The binder covers a face of the Smr domain-containing protein from Acetobacteraceae where a strand runs beside a helix, with short loops at their ends. Every structure here, and every verdict on binding, was computed rather than measured, and any of them may be mistaken.

Target: MPIPADSTDPHSPTDAAMTLLTRPARIHAILRQSSEHDGGLLDAVGASTEDRVLVVGGSTADLLCASVRRGCRAATGVCRAPAHPDAAEVVLAPRVASLEQAEEIACCARKALRQGSHEGRLAMRLRGAHPRHLARRLVSRLQALGYARLRLRHGAGQALVITGRFPVLSPVA

Starting binder: SRRYQPVKYYDDGILVLAINIEIADDGKIDPPVFINPDYMSEEAVEILRKVLAVLEEMAAERAAAQ

On the target, the strand runs from A74 to V78 and the helix supplies T60, A61, D62, L64, C65, V68 and R69. The surface is mixed: greasy patches at A61, L64, C65 and V68, an acidic spot at D62, a basic one at R69, and a strand whose backbone is free to pair. The starting binder laid its first strand along the target strand, with backbone hydrogen bonds from P6, K8 and Y10. Its long helix crossed the target helix, where I47 packed on A61 and L64, K50 formed a salt bridge with D62, V54 packed on C65 and R69, and E57 formed a salt bridge with R69.

The first mutant carried three changes, P6V, K8R and K50R. In the starting binder, P6 packed on the target's A74 and shared a backbone hydrogen bond with A75, K8 paired through its backbone with A75 and G77, and K50 faced D62. The mutant was predicted to improve binding, and it became the current lead. V6 now made backbone hydrogen bonds with both R73 and A75, R8 added packing on T76, and R50 kept the salt bridge while also packing on A61 and D62. Valine generally suits a strand better than proline, which may have helped, but the three changes were not separated.

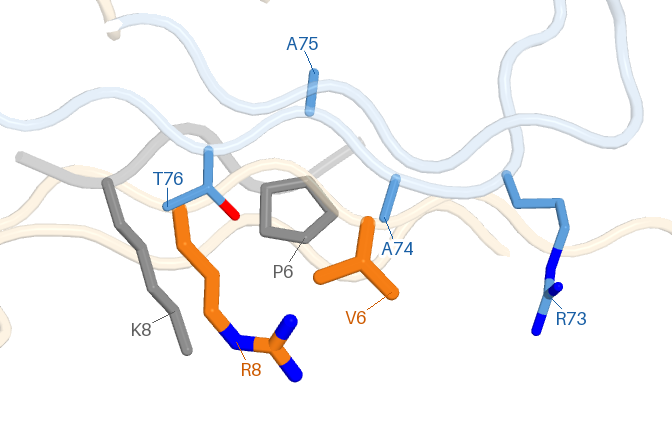
Close-up of P6V and K8R beside target residues R73, A74, A75 and T76, with old side chains gray, new ones orange and the target blue. Each close-up shows one of several predicted models, with close polar atoms joined by dashes; a bond that most other predictions lack is treated as absent in the text.

The next mutant combined Y10H and V54E. In the current lead, Y10 packed on the target's T76 and V78 and paired through its backbone with G77, while V54 sat against C65, V68 and R69. Predicted binding was sharply reduced, and the lead stayed as it was. The model could not place the mutant reliably, so its new contacts are unknown. A likely contributor is the charge that V54E put beside the greasy C65 and V68.

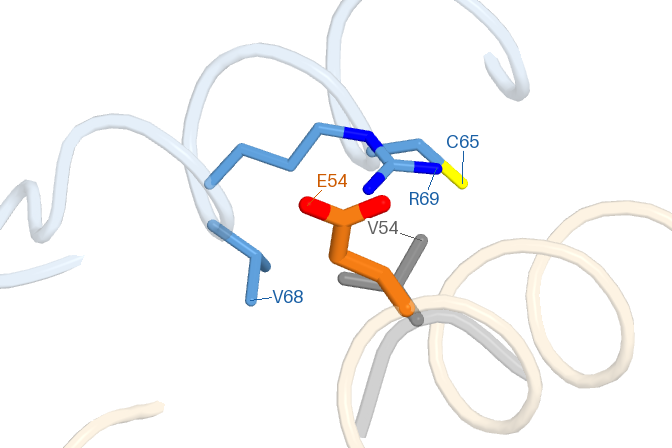
Close-up of V54E, laid onto the earlier design's pose, near target residues C65, V68 and R69.

Three helix changes followed together: E43Q, I47N and R50K. E43 had a hydrogen bond to the target's T60, I47 packed on T60, A61 and L64, and R50 held D62. The modelled interaction became far weaker, and the mutant was dropped. With no trustworthy placement, the contacts cannot say which change mattered most. I47N probably hurt, since it offered a polar side chain to the hydrophobic A61 and L64.

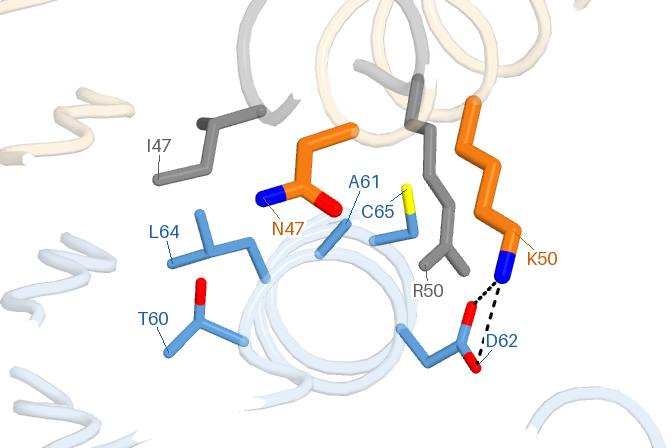
Close-up of I47N and R50K near target residues T60, A61, D62, L64 and C65.

Y10R was then paired with R49Y. Y10 still lay over the target's T76 and V78, whereas R49 made no steady contact with the target. Predicted affinity fell steeply, so the lead was kept. The binder had moved to a different pose, in which R10 touched nothing steadily and Y49 packed on L21, I27 and I30, with hydrogen bonds to the backbone of L20, L21 and T22. The new tyrosine may have favored this other greasy patch over the original site.

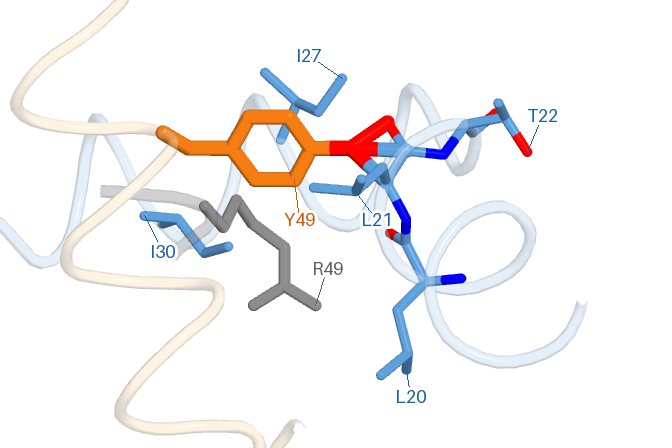
Close-up of R49Y near target residues L20, L21, T22, I27 and I30, with the old binder laid onto the new pose.

Another mutant joined Y10S to I47V. It altered the same tyrosine over T76 and V78, and the isoleucine that filled the space by the target's T60, A61 and L64. The pair was predicted to impair binding severely, and neither change was carried forward. No dependable pose emerged. Both new side chains are smaller than the old ones, so lost packing is a reasonable inference, though the shares of the two cannot be told apart.

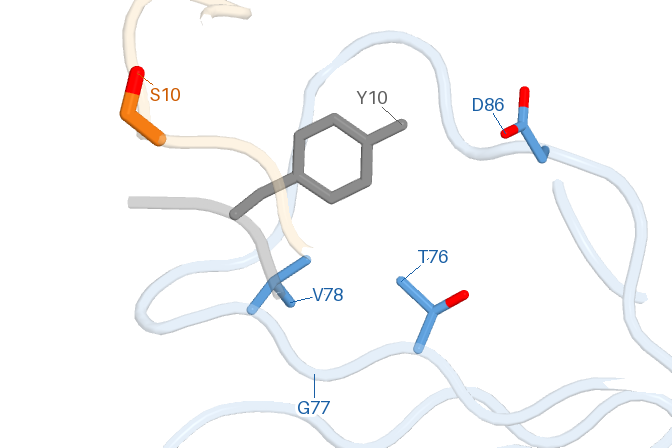
Close-up of Y10S, laid onto the earlier design's pose, near target residues T76, G77, V78 and D86.

V6E, R8E and R50K were tried together. V6 and R8 both paired through their backbones with the target strand, R8 also packed on T76, and R50 packed on A61 and D62 beside its salt bridge. Predicted binding was again much reduced, and the lead did not change. Yet most contacts survived: both glutamates kept the backbone pairing, E6 packed on A74, and K50 still bridged D62. E8 did lose the packing on T76. Reversing the charge at position 8 may have been costly, but the contacts alone don't account for so large a drop.

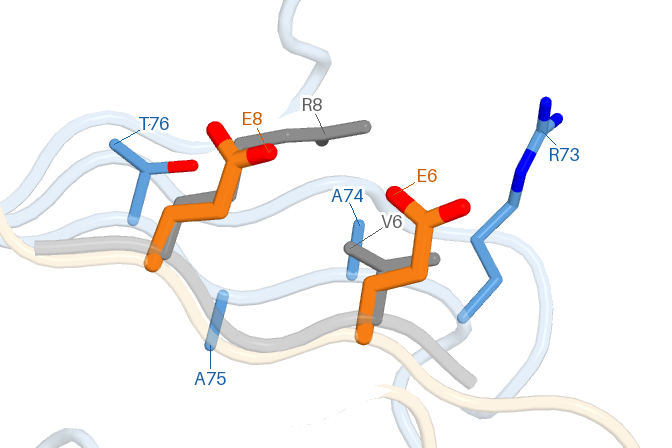
Close-up of V6E and R8E near target residues R73, A74, A75 and T76.

A milder change at the same strand position, R8Q, came with E43S on the helix. R8 was packed on the target's T76, and E43 had its hydrogen bond to T60. The modelled interaction got weaker, and the lead was retained. Q8 kept the backbone pairing and the packing, and even gained a hydrogen bond to T76, while S43 lost steady contact with the target and the whole pose shifted. Serine's shorter side chain probably could not replace the link to T60, although the loss of charge at position 8 may also have counted.

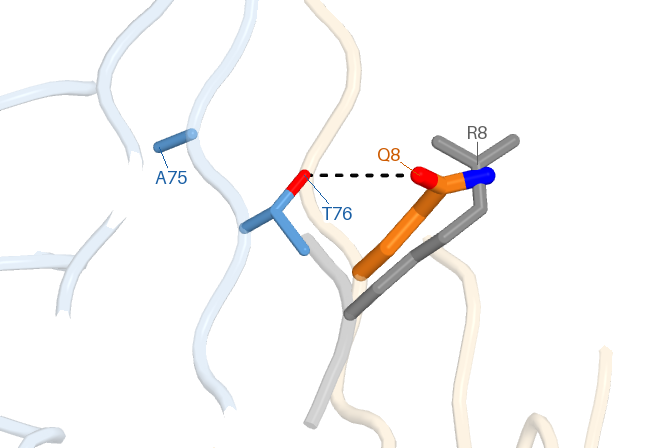
Close-up of R8Q near target residues A75 and T76.

V7L and R50Y formed the next mutant. V7 had only marginal contact with the target's L64, V68 and A75, while R50 was the partner of D62. Predicted affinity dropped by a large margin, and both changes were discarded. The model gave no reliable placement for either side chain. Tyrosine carries no positive charge to pair with D62, which is one plausible cause, but V7L was not tested apart from it.

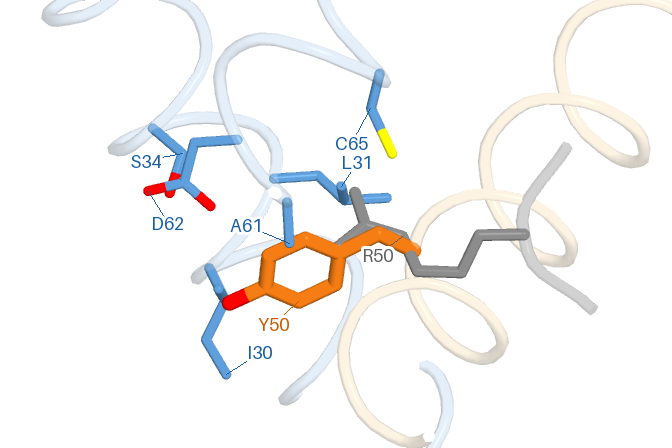
Close-up of R50Y near target residues I30, L31, S34, A61, D62 and C65.

The pair R8L and R49N removed two arginines. The first packed on the target's T76 and paired with A75 and G77 through its backbone, and the second had no steady contact. The mutant was predicted to bind far less well, leaving the lead in place. Its pose was too uncertain to read. The missing positive charge at position 8 may have contributed, but the effect of R49N is unknown.

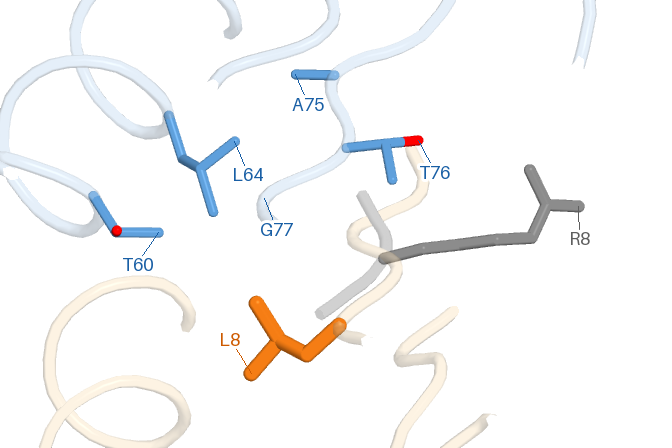
Close-up of R8L, laid onto the earlier design's pose, near target residues T60, L64, A75, T76 and G77.

I21E and E43D came next. I21, on the binder's second strand, packed on the target's V68, and E43 reached T60. A large loss in predicted binding followed, and the lead went on unaltered. Again the complex could not be modelled with confidence. A charged glutamate is a poor match for hydrophobic V68, which is the likelier problem, though the shortened acid at position 43 may have added to it.

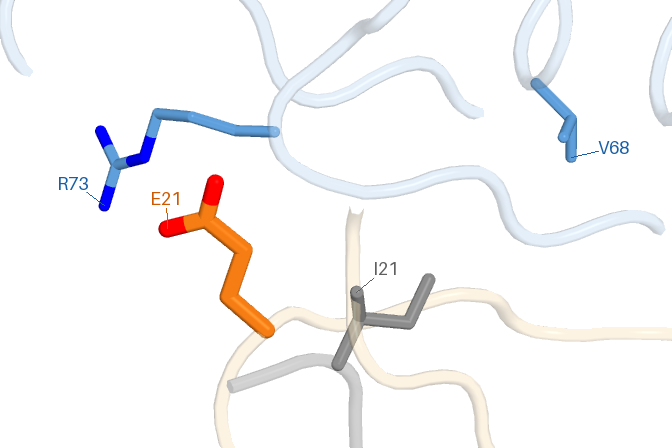
Close-up of I21E near target residues V68 and R73.

Y4K was then combined with Y10T. Y4 made only slight contact with the target's R73, while Y10 covered T76 and V78. The modelled interaction was greatly weakened, and the mutant was set aside. No firm pose was found. Threonine is much smaller than tyrosine and has no ring to cover T76 and V78. Lysine also placed a positive charge near R73, so either change could have done harm.

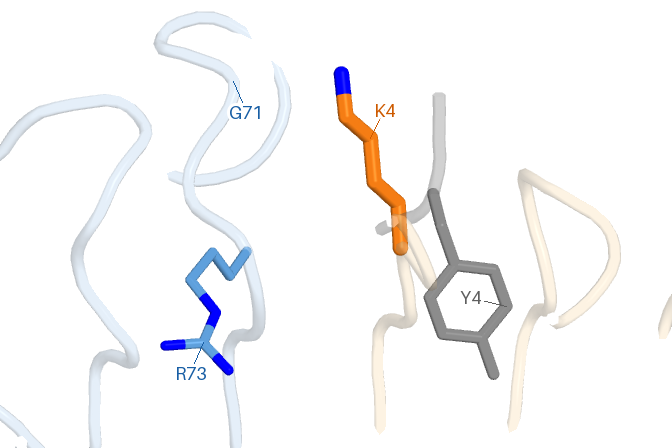
Close-up of Y4K, laid onto the earlier design's pose, near target residues G71 and R73.

A subtler set was Y10F, I21V and E57Y. The first removed only the hydroxyl of the tyrosine over T76 and V78, the second trimmed the side chain against V68, and the third replaced the acid that formed a salt bridge with the target's R69. Predicted binding fell heavily all the same, and the lead was left alone. F10 kept every listed contact of Y10, but V21 lost its hold on V68 and Y57 packed on L31 instead of bridging R69. The lost charge pair is a likely factor.

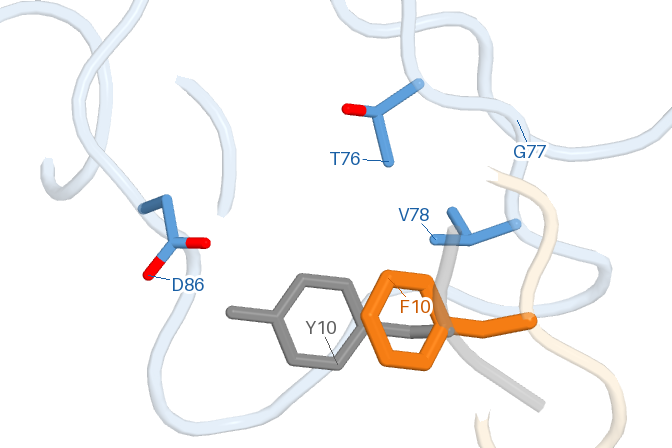
Close-up of Y10F near target residues T76, G77, V78 and D86.

Q5M and R8S were tested on the first strand. The side chain of Q5 had hydrogen bonds to the backbone of the target's V68 and C72 and packed on G71, while R8 packed on T76. The mutant was predicted to impair binding, and the lead held. M5 packed on S67, V68 and C72 but gave up the hydrogen bonds. S8 kept the listed contacts of R8, yet the pose shifted and I21 came away from V68. Methionine cannot replace those hydrogen bonds, a probable part of the cost.

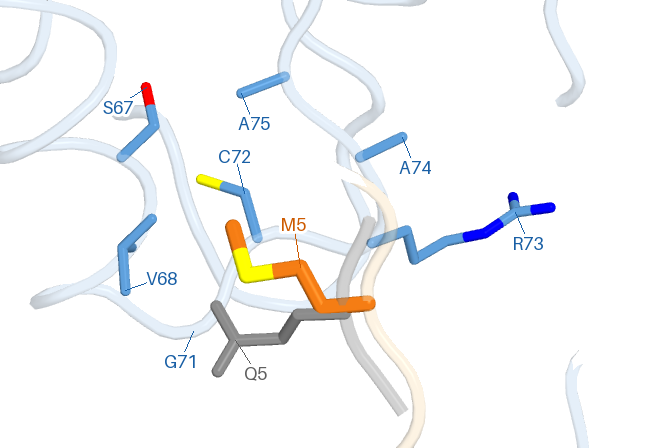
Close-up of Q5M near target residues S67, V68, G71, C72, R73, A74 and A75, with the old binder laid onto the new pose.

V6W, Y9F and V54E were made together. V6 paired with the target's R73 and A75, Y9 packed on T60, G77 and C79, and V54 lay on C65, V68 and R69. The result was a steep predicted loss of affinity, and none of the three was kept. W6 kept the backbone pairing and added packing on A74, F9 matched the contacts of Y9, and E54 formed a salt bridge with R69. E54 no longer packed on C65 or V68, however, and the new charge pair may not have repaid that loss.

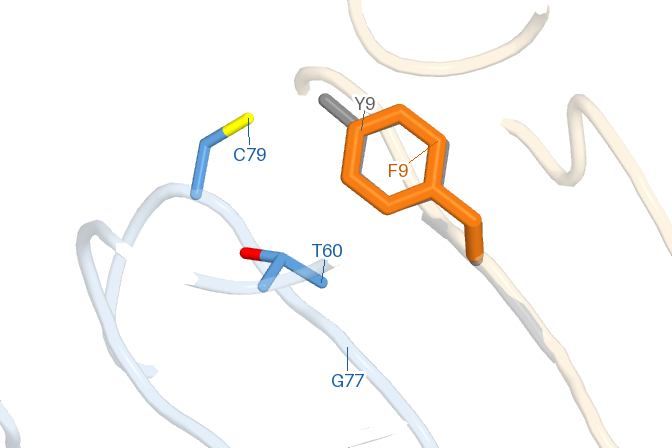
Close-up of Y9F near target residues T60, G77 and C79.

K28R and L48K altered two residues that had no steady contact with the target, one on the binder's third strand and one on its helix. Predicted binding was improved, and this mutant became the current lead. R28 and K48 still touched nothing steadily. Elsewhere, V7 packed on L64, M58 packed on R69 and E61 formed a salt bridge with R69, while R50 no longer packed on D62 but kept its salt bridge. How two distant changes would bring this about is not clear from the contacts.

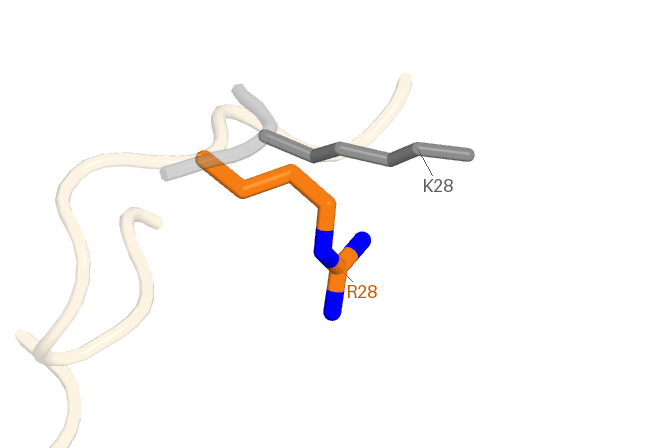
Close-up of K28R, with the old binder laid onto the new pose and no target residue close enough to be drawn.

From this new lead, V54S was joined with E57Q. V54 packed on the target's C65 and R69, and E57 bridged R69. Predicted affinity fell, so the lead was kept. S54 touched only C65, and Q57 was left with slight contact to R69. Glutamine is uncharged and cannot form a salt bridge, and serine offers less hydrophobic surface, so both changes plausibly weakened this end of the helix.

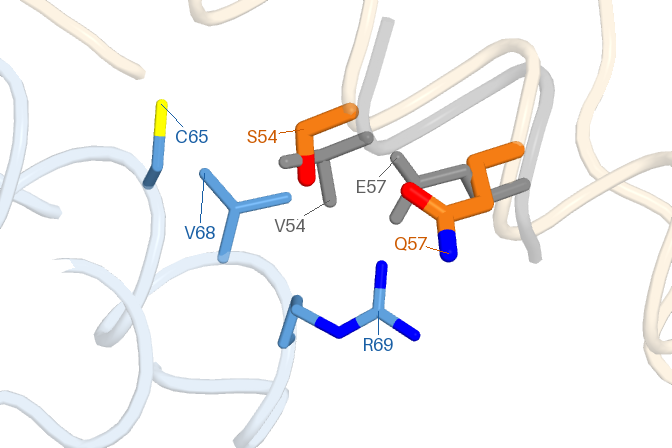
Close-up of V54S and E57Q near target residues C65, V68 and R69.

P32D and E57D were combined next. P32 had no steady contact with the target, and E57 was again the partner of R69. The modelled interaction got stronger, and the mutant became the current lead. D32 still made no steady contact, and D57 only grazed R69. Aspartate keeps the negative charge at position 57 on a shorter side chain, but the contacts don't explain the gain.

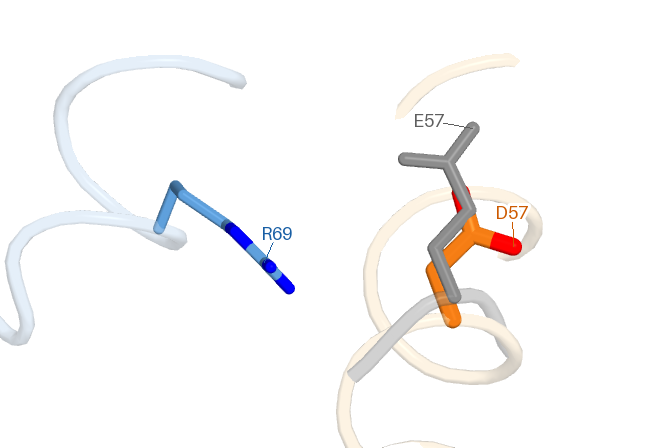
Close-up of E57D near target residue R69.

V6T and Y10E went back to the first strand. V6 packed on the target's A74 beside its backbone pairing with R73 and A75, and Y10 covered T76 and V78. Predicted binding was essentially unchanged, and the lead was not replaced. T6 kept the backbone pairing but not the packing. E10 kept its backbone bond with G77 and its packing on T76, but lost V78 and lay close to the like charge of D86. The preserved backbone pairing may have cushioned these losses.

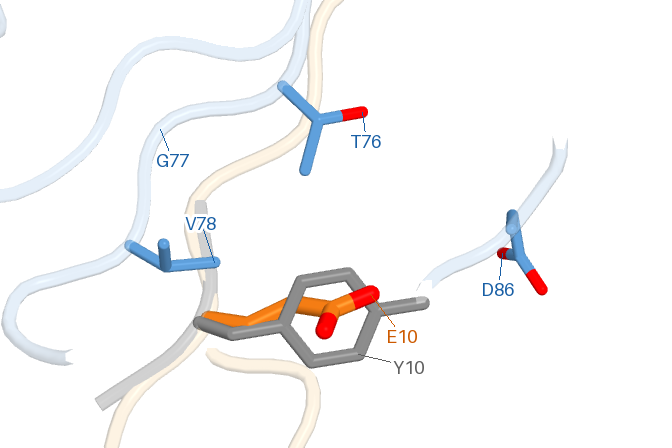
Close-up of Y10E near target residues T76, G77, V78 and D86.

Q5N was tried with L55F. The side chain of Q5 held the backbone of the target's V68 and C72, while L55 just reached V68. The mutant was predicted to bind less well, and the lead stood. F55 now packed on V68, as did V54, but N5 kept only a slight contact with R73. Asparagine is one carbon shorter than glutamine, which may be why the hydrogen bonds were lost.

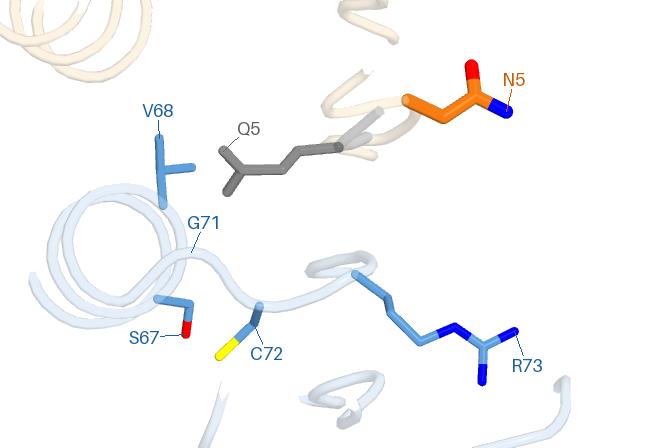
Close-up of Q5N near target residues S67, V68, G71, C72 and R73.

The best design overall was therefore the mutant that added P32D and E57D. It differs from the starting binder by P6V, K8R, K28R, P32D, L48K, K50R and E57D, and its predicted binding is far better.

Final binder: SRRYQVVRYYDDGILVLAINIEIADDGRIDPDVFINPDYMSEEAVEIKRRVLAVLEDMAAERAAAQ

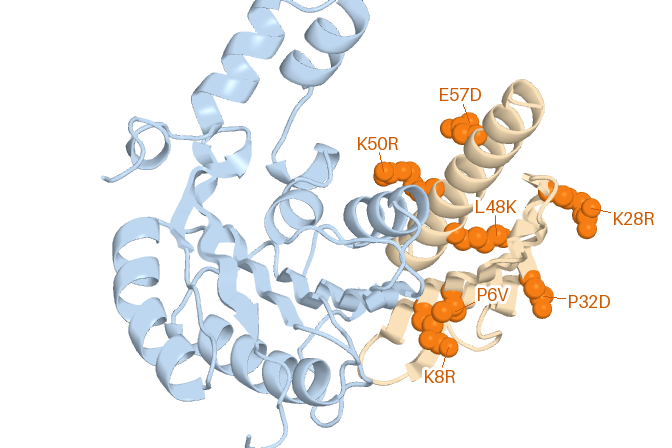
The whole final complex, with the target pale blue, the binder pale orange and the side chains that differ from the start shown as orange spheres.

The predictions favor a binder that pairs a strand with the target's A74 to V78 and lays a helix across T60 to R69. On the strand, position 5 wants a glutamine, long and polar enough to reach the backbone of V68 and C72; methionine and asparagine both came out worse in company. Position 6 favors a residue at ease in a strand, such as valine, and position 8 an arginine, since neutral and acidic substitutes all accompanied losses. Tyrosine is the safest choice at position 10, although glutamate there, together with V6T, cost nothing overall, so an aromatic ring is not proven essential.

On the helix, I47 and V54 should stay hydrophobic against A61, L64 and C65, and even I47V came with a large loss. Position 50 should carry a positive charge for D62, with arginine favored over lysine, and position 57 a negative charge near R69. I21 is best left as it is against V68. The things to avoid are charge set against the greasy patches, and neutral residues where D62 or R69 awaits a partner. Most changes were tested in groups, so these are leanings rather than rules. The gains that came with R28, K48 and D32, which never touched the target steadily, are a reminder that contacts tell only part of the story.